User: How does this starting nanobody sit on its target, an HNH endonuclease motif protein from Enterobacteriaceae?

Target: MTKTQIELEEVRDRLTICSGYEWEIYPKNNRYIVSEYGEIYTTIGKGRILKPSVMKSGYIRYNLENGHEYIHRIVSFTFWGDQTEDGLEVDHIDRNKSNNHYTNLRWVTRKENCNNRGRRSKK

Starting nanobody: QVQLVESGGGLVRPGGSLRLSCAASGSTFKLNILGWYRQAPGKQRELVARILASGSTNYADSVKGRFTISRDNAKNAVYLQMNSLKPEDTAVYYCNAEEQYSPNGDYWGQGTQVTVSS

Predicted starting complex, target first:
């Protein structure tokens, strides 16, 4: 059963009030609501907070209805928009793969992403 | 590198309407998160309305149903349509832009005064 847009916005607003930080409806699948910190609430069924997987690479991944997706991409799609058509990738500004707050994420070229990854380790 | 200039404030009677405009500079406008904040005398600045690059909007509870935020990426502009104004809406209104990489913080306009008085 698909919830209406008004019902989804009410859930989002309740999540925001209860947590004290922002939640937004995931633009690629409105059955999910995403926090500014990278938590996911599913509206499927009774609703619940989803459990992530931490990959060997250190990236955090969620198993969504139509497959797996990395939380840094989900958060960036939600708060910054989808820029994959421009050939861009999502970068963690502080290089901490567990910090998926939207202010720590940016869309960058592949060259910029590679440069950020290696900079501080040269000593 | 974003400059923001607000306009459209003024004096209006309760129940009236105003439309605030914010002109922005910069090539990344369509990628920014945009917002309107307000600060009444002696109070903290508070969020009024926010619009993401996706077009998704959020409003303070006190303005829901009365205010509408919108953006026009072709004109590099963000708007706040304020209807059914109340004396409690009296404040300086600030335009805000968040860029996805802003080491010096958000961008803010200088503000425009809105006064709702009978």
């Amino acid at each position: 059963m698909t919830k209406t847009q008004i019902e989804l916005e009410e859930v989002r607003d309740r999540l925001t009030i209860c947590s004290g930080y922002e939640w937004e409806i995931y633009p690629k699948n409105n059955r999910y609501i995403v926090s500014e910190y990278g938590e996911i609430y599913t509206t499927i069924g009774k609703g619940r907070i989803l459990k992530p997987s931490v990959m060997k690479s250190g990236y955090i991944r969620y198993n969504l209805e139509n497959g797996h997706e990395y939380i840094h991409r989900i958060v960036s799609f939600t708060f910054w928009g989808d820029q994959t058509e421009d050939g861009l990738e999502v970068d963690h500004i502080d290089r901490n793969k567990s910090n998926n707050h939207y202010t720590n994420l940016r869309w960058v070229t592949r060259k910029e992403n590679c440069n950020n990854r290696g900079r501080r380790s040269k000593k | 590198q974003v400059q923001l200039v607000e306009s459209g404030g003024g004096l209006v009677r309760p129940g009236g309407s105003l439309r605030l405009s914010c002109a922005a500079s910069g090539s990344t406008f369509k990628l920014n998160i945009l917002g309107w904040y307000r600060q009444a005398p002696g109070k903290q600045r508070e969020l009024v309305a926010r619009i993401l690059a996706s077009g998704s909007t959020n409003y303070a509870d006190s303005v829901k149903g009365r205010f509408t935020i919108s953006r026009d990426n072709a004109k590099n502009a963000v708007y706040l349509q304020m209807n059914s104004l109340k004396p409690e809406d009296t404040a300086v209104y600030y335009c805000n832009a968040e860029e996805q990489y802003s080491p010096n913080g958000d961008y803010w306009g200088q503000g425009t005064q809105v006064t709702v008085s009978s």

Expert: All structures and binding effects here come from evaluating computer-modelled interfaces, not from measurement. Numbering is sequential along each chain, rather than by an antibody scheme.

In CDR1, binder Ile33 rests against target Trp80 and Tyr102. CDR2 faces an acidic patch, where binder Arg50, Ser56 and Asn58 engage target Glu22 and Glu24. CDR3 reaches target Tyr102, Arg106 and Trp107, while framework Lys64 pairs with target Asp13. Each variant is built on and compared with the best design so far, called the reference.

User: Binder Ala53 grazes target Trp80, and Asn58 hydrogen-bonds to target Glu22 and Glu24. Is binding enhanced by proline in place of Ala53 plus arginine in place of Asn58?

Expert: Yes, it is predicted to be enhanced, and this variant becomes the reference. Pro53 settles against Trp80, while Arg58 lies along Glu22 without the old hydrogen bonds. A proline ring suits an aromatic surface and a positive charge suits an acidic patch, so either swap could be responsible.

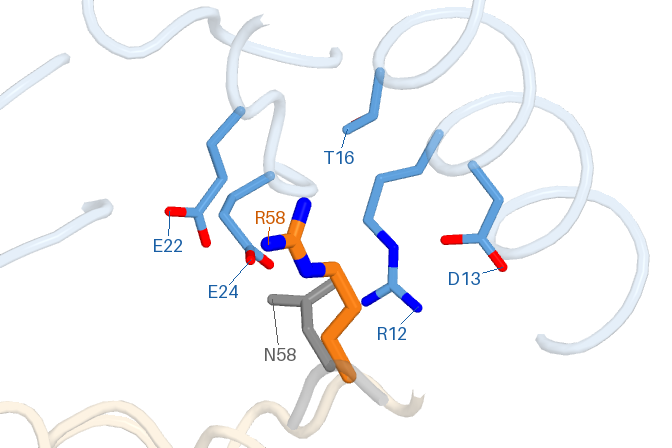
Arginine in place of Asn58 near target Asp13, Glu22 and Glu24, with the old side chain gray, the new one orange and target residues blue. Each close-up shows one of several predicted models, with close polar atoms joined by dashes; the text counts only contacts that most of the models share.

User: Binder Leu52 touches target Glu24, and Glu98 hydrogen-bonds to target Tyr102. What are phenylalanine in place of Leu52 and aspartate in place of Glu98 likely to do to binding?

Expert: Likely diminish it greatly, so neither is kept. No reliable bound arrangement emerges. The ring may crowd CDR2, or the shorter acid may fall short of Tyr102.

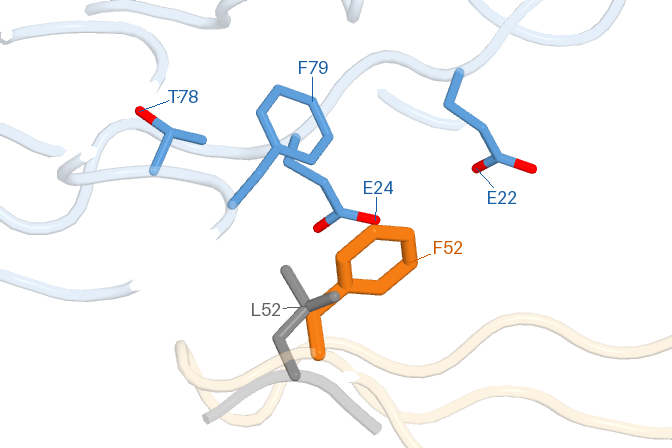
Phenylalanine in place of Leu52, near target Glu24 and Phe79.

User: Binder Ser56 hydrogen-bonds to target Glu24. Describe how a variant with arginine in place of Ser56 binds.

Expert: It is predicted to bind more weakly than the reference and is dropped. Arg56 forms a salt bridge with Glu24 and touches target Ile25, while binder Arg58 gains a bridge to target Glu22. These attractive contacts don't explain the decline, though a small hydroxyl group may simply fit better here.

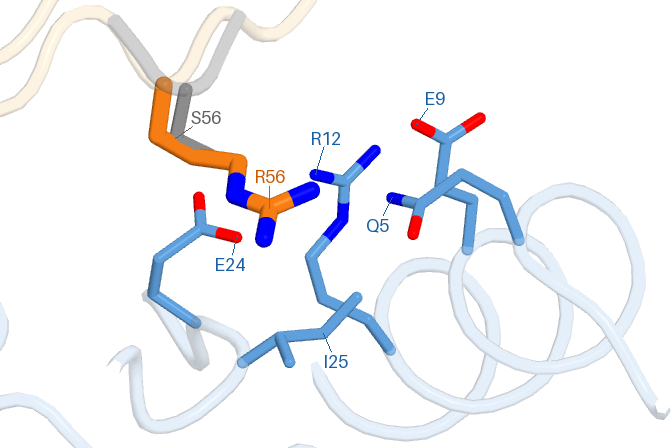
Arginine in place of Ser56, near target Glu24 and Ile25.

User: Binder Arg58 lies along target Glu22, and Glu98 bonds to target Tyr102. State how lysine in place of Arg58 plus valine in place of Glu98 alters the interaction.

Expert: The predicted interaction is diminished, so the reference stays. Lys58 makes a salt bridge with Glu22, but Val98 only brushes target Trp80, and both Glu98's and binder Arg50's hydrogen bonds to Tyr102 disappear. Leaving that tyrosine without its polar partners may be the cost, although the lysine could contribute.

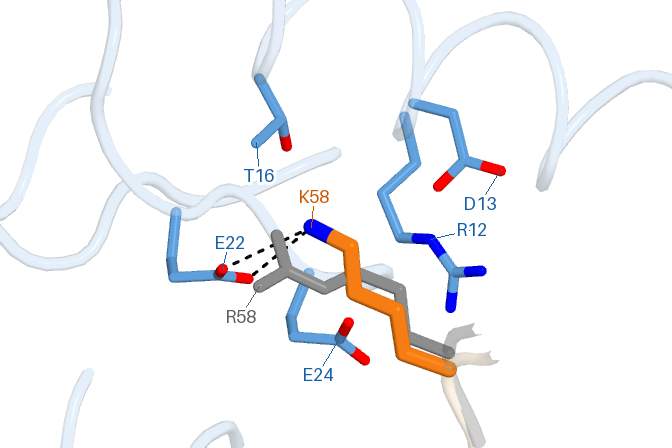
Lysine in place of Arg58, near target Glu22 and Glu24.

User: Binder Leu52 and Ser56 both contact target Glu24. Is binding enhanced by glycine in place of Leu52 with leucine in place of Ser56?

Expert: No, it is predicted to be greatly diminished, and both are discarded. The model cannot place this nanobody convincingly. Glycine removes a packing side chain and leucine cannot make serine's hydrogen bond, so together they probably undo the hold on Glu24.

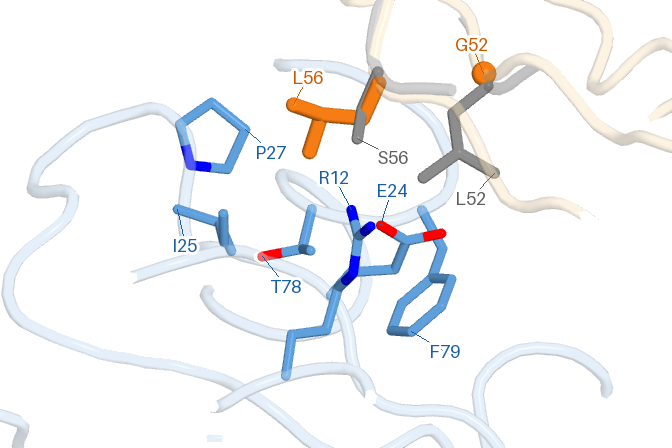
Glycine in place of Leu52 and leucine in place of Ser56, near target Arg12, Glu24 and Phe79.

User: Binder Glu99 makes only slight contact with target Trp80. What's tyrosine in place of Glu99 likely to do?

Expert: Likely nothing, so the reference stands. Tyr99 is just as marginal a neighbour of Trp80, which suggests this side chain contributes little to the interface.

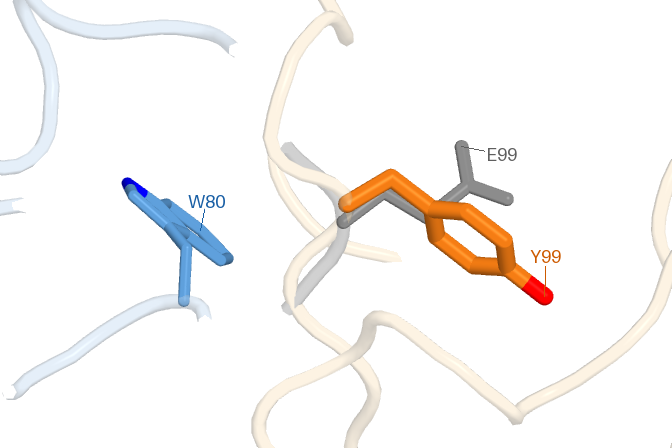
Tyrosine in place of Glu99, near target Trp80.

User: Binder Leu52 meets target Glu24, and Tyr101 lies against target Ile93 and Arg106. Describe how a variant binds with proline in place of Leu52 and glutamine in place of Tyr101.

Expert: It is predicted to bind far more weakly than the reference and is set aside. There is no trustworthy complex to inspect. Proline may distort CDR2, and glutamine gives up a broad aromatic face, but their effects can't be separated.

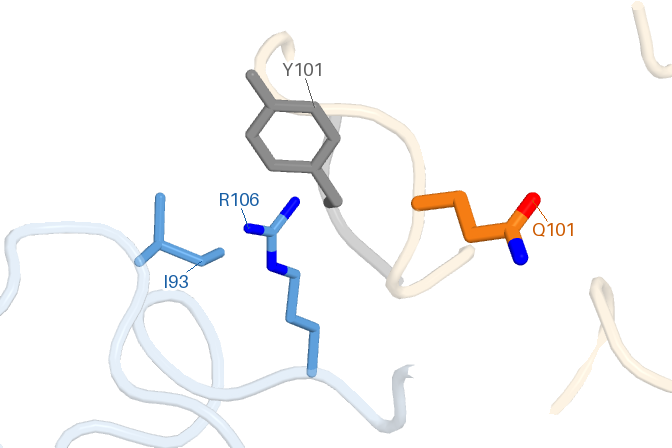
Glutamine in place of Tyr101, near target Ile93 and Arg106.

User: Binder Arg50 forms a salt bridge with target Glu22 and a hydrogen bond with target Tyr102. State how lysine in place of Arg50 alters the interaction.

Expert: It leaves the predicted interaction essentially unaltered, and arginine stays. Lys50 keeps the salt bridge but loses the hydrogen bond, while binder Leu52 picks up target Phe79. The positive charge seems to matter more than this particular bond to Tyr102.

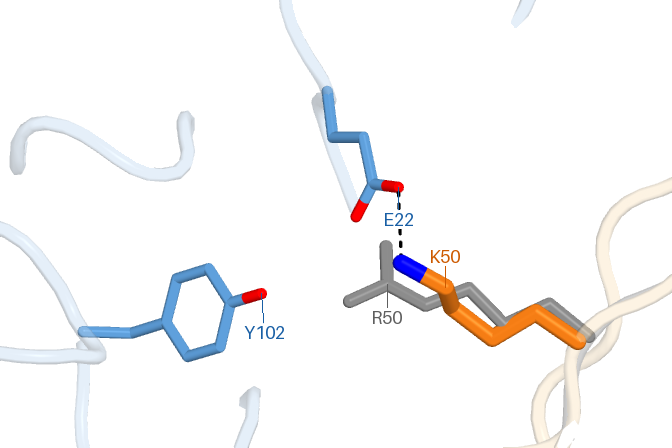
Lysine in place of Arg50, near target Glu22 and Tyr102.

User: Binder Gln100 touches target Trp80, Arg106 and Trp107, and hydrogen-bonds to the Trp107 backbone. Is binding enhanced by valine in place of Gln100?

Expert: No, it is predicted to be essentially unaltered, so glutamine remains. The nanobody shifts, and Val100 meets target Trp80 and Thr103. Binder Leu31 and Ile33 lose contact with target Gln83 and Trp80 respectively, while Arg50 gains a salt bridge to target Glu24 and Ser54 bonds to the target's Thr78 backbone. Those gains may offset the losses.

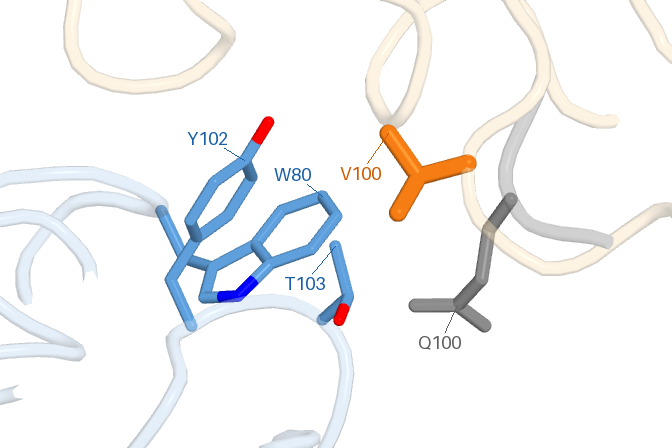
Valine in place of Gln100, near target Trp80 and Thr103, with the old binder laid onto the new pose.

User: Binder Ile33 sits against target Trp80 and Tyr102, and Tyr101 against target Ile93 and Arg106. What are leucine in place of Ile33 and isoleucine in place of Tyr101 likely to do?

Expert: Likely diminish binding, so neither carries forward. Leu33 keeps both aromatic neighbours, but Ile101 reaches only Arg106. Losing Ile93 is a plausible cause, though leucine's different branching could also matter.

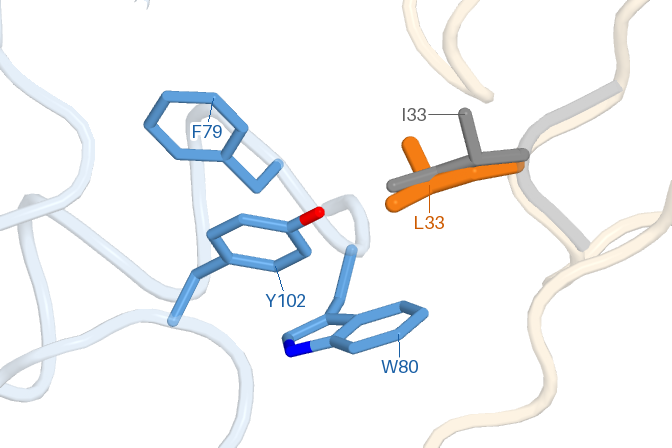
Leucine in place of Ile33, near target Trp80 and Tyr102.

User: Binder Glu98 bonds to target Tyr102, and Glu99 skims target Trp80. Describe how a variant binds with methionine in place of Glu98 and leucine in place of Glu99.

Expert: It is expected to bind more weakly than the reference, which stays. Met98 leans on Trp80 instead of Tyr102, Leu99 remains peripheral, and binder Arg50 also loses its bond to Tyr102. As in the Val98 variant, hydrophobic contact seems a poor replacement for glutamate's hydrogen bond, although neither variant isolates that swap.

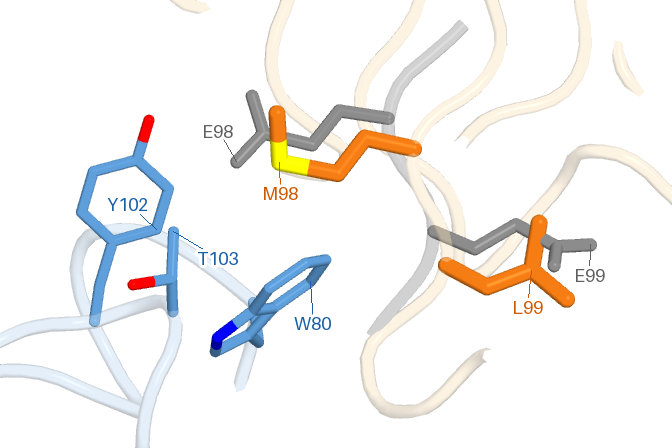
Methionine in place of Glu98 and leucine in place of Glu99, near target Trp80 and Tyr102.

User: Binder Ile33 nestles against target Trp80 and Tyr102. State how threonine in place of Ile33 alters the interaction.

Expert: The predicted interaction is greatly diminished, and isoleucine is retained. Thr33 only grazes target Phe79 and Trp80, and both it and binder Arg50 lose their Tyr102 contact. A new salt bridge from binder Lys30 to target Asp86 doesn't compensate. Threonine is probably too small and polar for this aromatic patch.

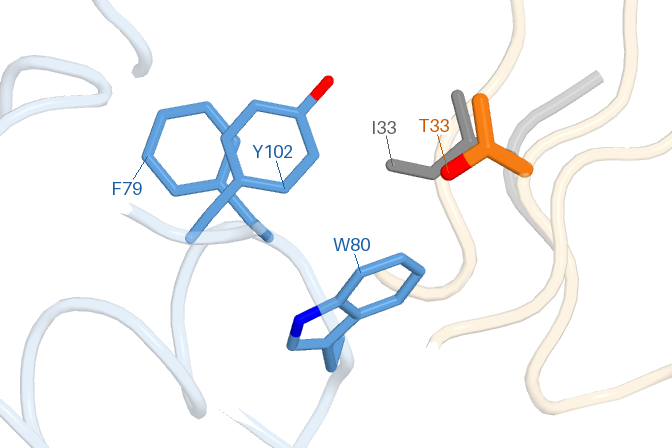
Threonine in place of Ile33, near target Phe79, Trp80 and Tyr102.

User: Binder Leu31 rests against target Gln83. Is binding enhanced by phenylalanine in place of Leu31?

Expert: Yes, it is predicted to be enhanced, making this the new reference. Phe31 has the same partner, so no new contact at this position explains the gain. Its flat ring may cover the glutamine more fully than leucine does.

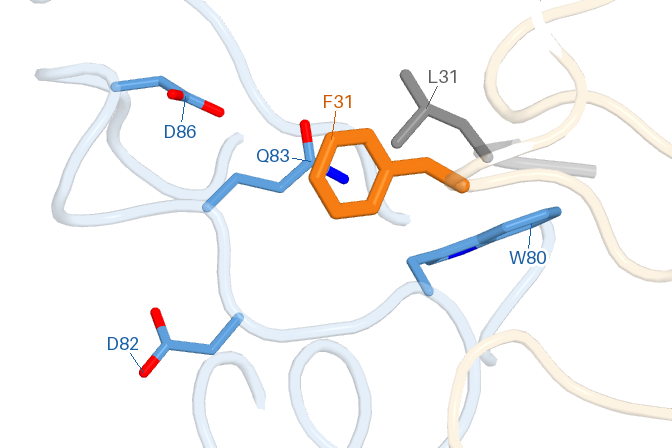
Phenylalanine in place of Leu31, near target Trp80, Gln83 and Asp86.

User: Binder Thr28 has no lasting target contact, and Phe31 lies on target Gln83. What are glycine in place of Thr28 and tyrosine in place of Phe31 likely to do?

Expert: Likely nothing, so the reference holds. Gly28 also stays clear of the target, while Tyr31 keeps Gln83 and adds a hydrogen bond to target Asp86. That bond may merely replace bonds to water, leaving the ring as the useful feature.

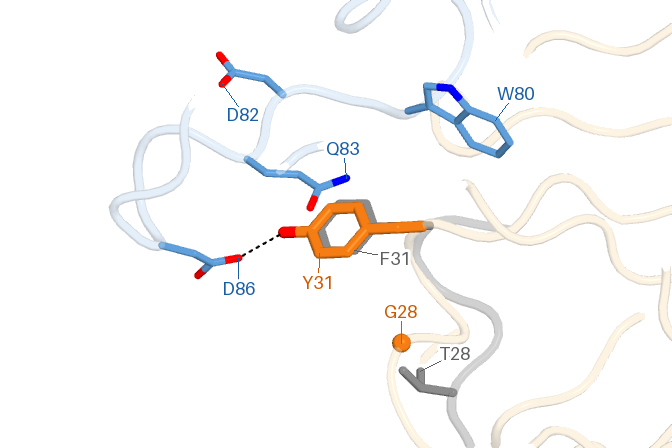
Tyrosine in place of Phe31 and glycine in place of Thr28, with target Gln83 and Asp86.

User: Binder Ile33 now touches target Phe79, Trp80 and Tyr102, while Gln100 meets target Trp80, Arg106 and Trp107. Describe how a variant binds with tyrosine in place of both Ile33 and Gln100.

Expert: It is predicted to bind far more weakly than the reference and is not kept. No dependable docking arrangement appears. Both positions border Trp80, so the added rings may overcrowd that area, though either swap alone might be responsible.

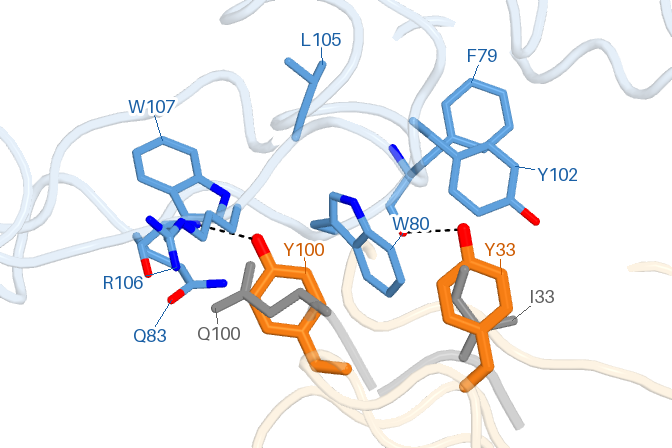
Tyrosine in place of both Ile33 and Gln100, near target Trp80, Tyr102 and Trp107.

User: Binder Gln100 hydrogen-bonds to the backbone of target Trp107. State how histidine in place of Gln100 alters the interaction.

Expert: The predicted interaction is diminished, so glutamine stays. His100 touches target Trp80 and Arg106 but loses Trp107 entirely. Valine also gave up that bond without a net penalty, so histidine may suffer because it lacks the compensating shift seen with valine.

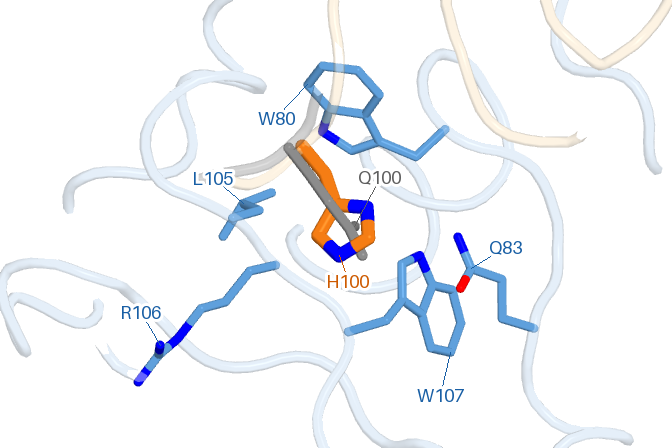
Histidine in place of Gln100, near target Trp80, Arg106 and Trp107.

User: Binder Tyr101 lies against target Ile93 and Arg106. Is binding enhanced by phenylalanine in place of Tyr101?

Expert: No, it is predicted to be essentially unaltered, and tyrosine remains. Phe101 keeps both partners, suggesting that the ring does the work and the hydroxyl is dispensable.

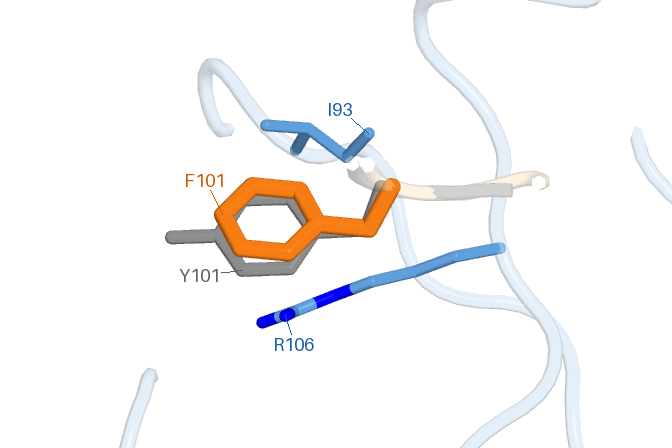
Phenylalanine in place of Tyr101, near target Ile93 and Arg106.

User: Binder Ser54 touches target Pro27. What's arginine in place of Ser54 likely to do?

Expert: Likely diminish binding greatly, so serine stays. Arg54 still touches Pro27, but binder Arg58 loses contacts it makes in the current reference: salt bridges to target Asp13 and Glu24, and a hydrogen bond to the target's Trp23 backbone. The added bulk or charge may unsettle CDR2 more widely.

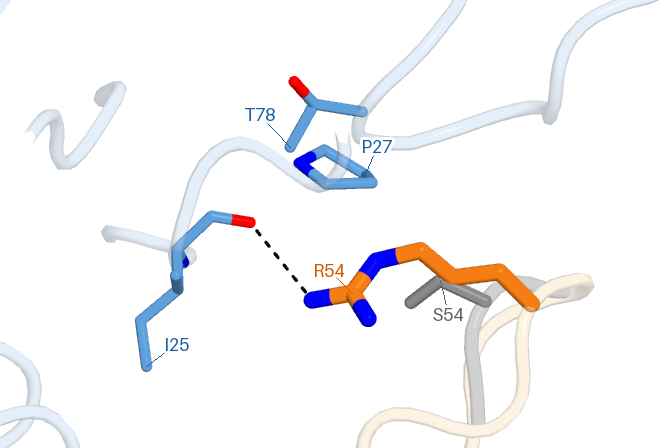
Arginine in place of Ser54, near target Ile25, Pro27 and Thr78.

User: Which design comes out best overall?

Expert: The one carrying Phe31, Pro53 and Arg58. It is predicted to bind far better than the start, with a confidently modelled interface.

Final nanobody: QVQLVESGGGLVRPGGSLRLSCAASGSTFKFNILGWYRQAPGKQRELVARILPSGSTRYADSVKGRFTISRDNAKNAVYLQMNSLKPEDTAVYYCNAEEQYSPNGDYWGQGTQVTVSS

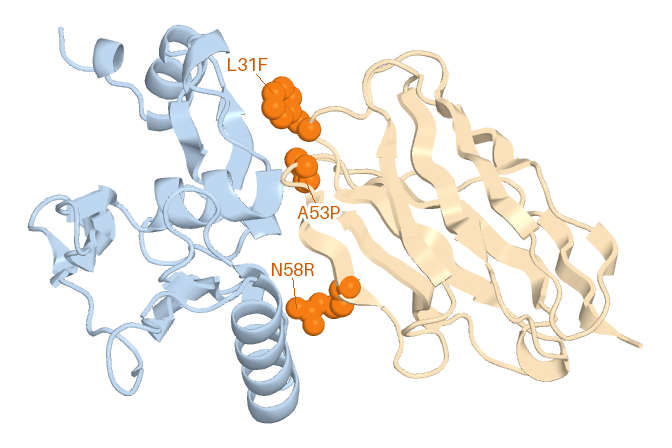
The final complex, with the target pale blue, the binder pale orange and side chains that differ from the start as orange spheres.

User: What does this target want from a binder?

Expert: Around target Phe79, Trp80 and Tyr102, the predictions favor a snug hydrophobic side chain at binder position 33, best served by isoleucine, with Glu98 bonding to Tyr102. On either side, they favor aromatic rings at binder 31, over target Gln83, and 101, over target Ile93 and Arg106. Gln100 links to the target's Trp107 backbone, though valine is tolerated.

Facing target Asp13, Glu22 and Glu24, they favor a positive charge at binder 50, and Arg58 together with Pro53, which rests on target Trp80. Leu52 is worth keeping, although its replacements all came alongside other swaps. Positions 54 and 56 appear to prefer small serines.

The predictions argue against arginine at binder 54 or 56, threonine at 33, histidine at 100, and combinations that remove Glu98 or the ring at 101. An extra salt bridge or hydrogen bond does not by itself mean tighter predicted binding.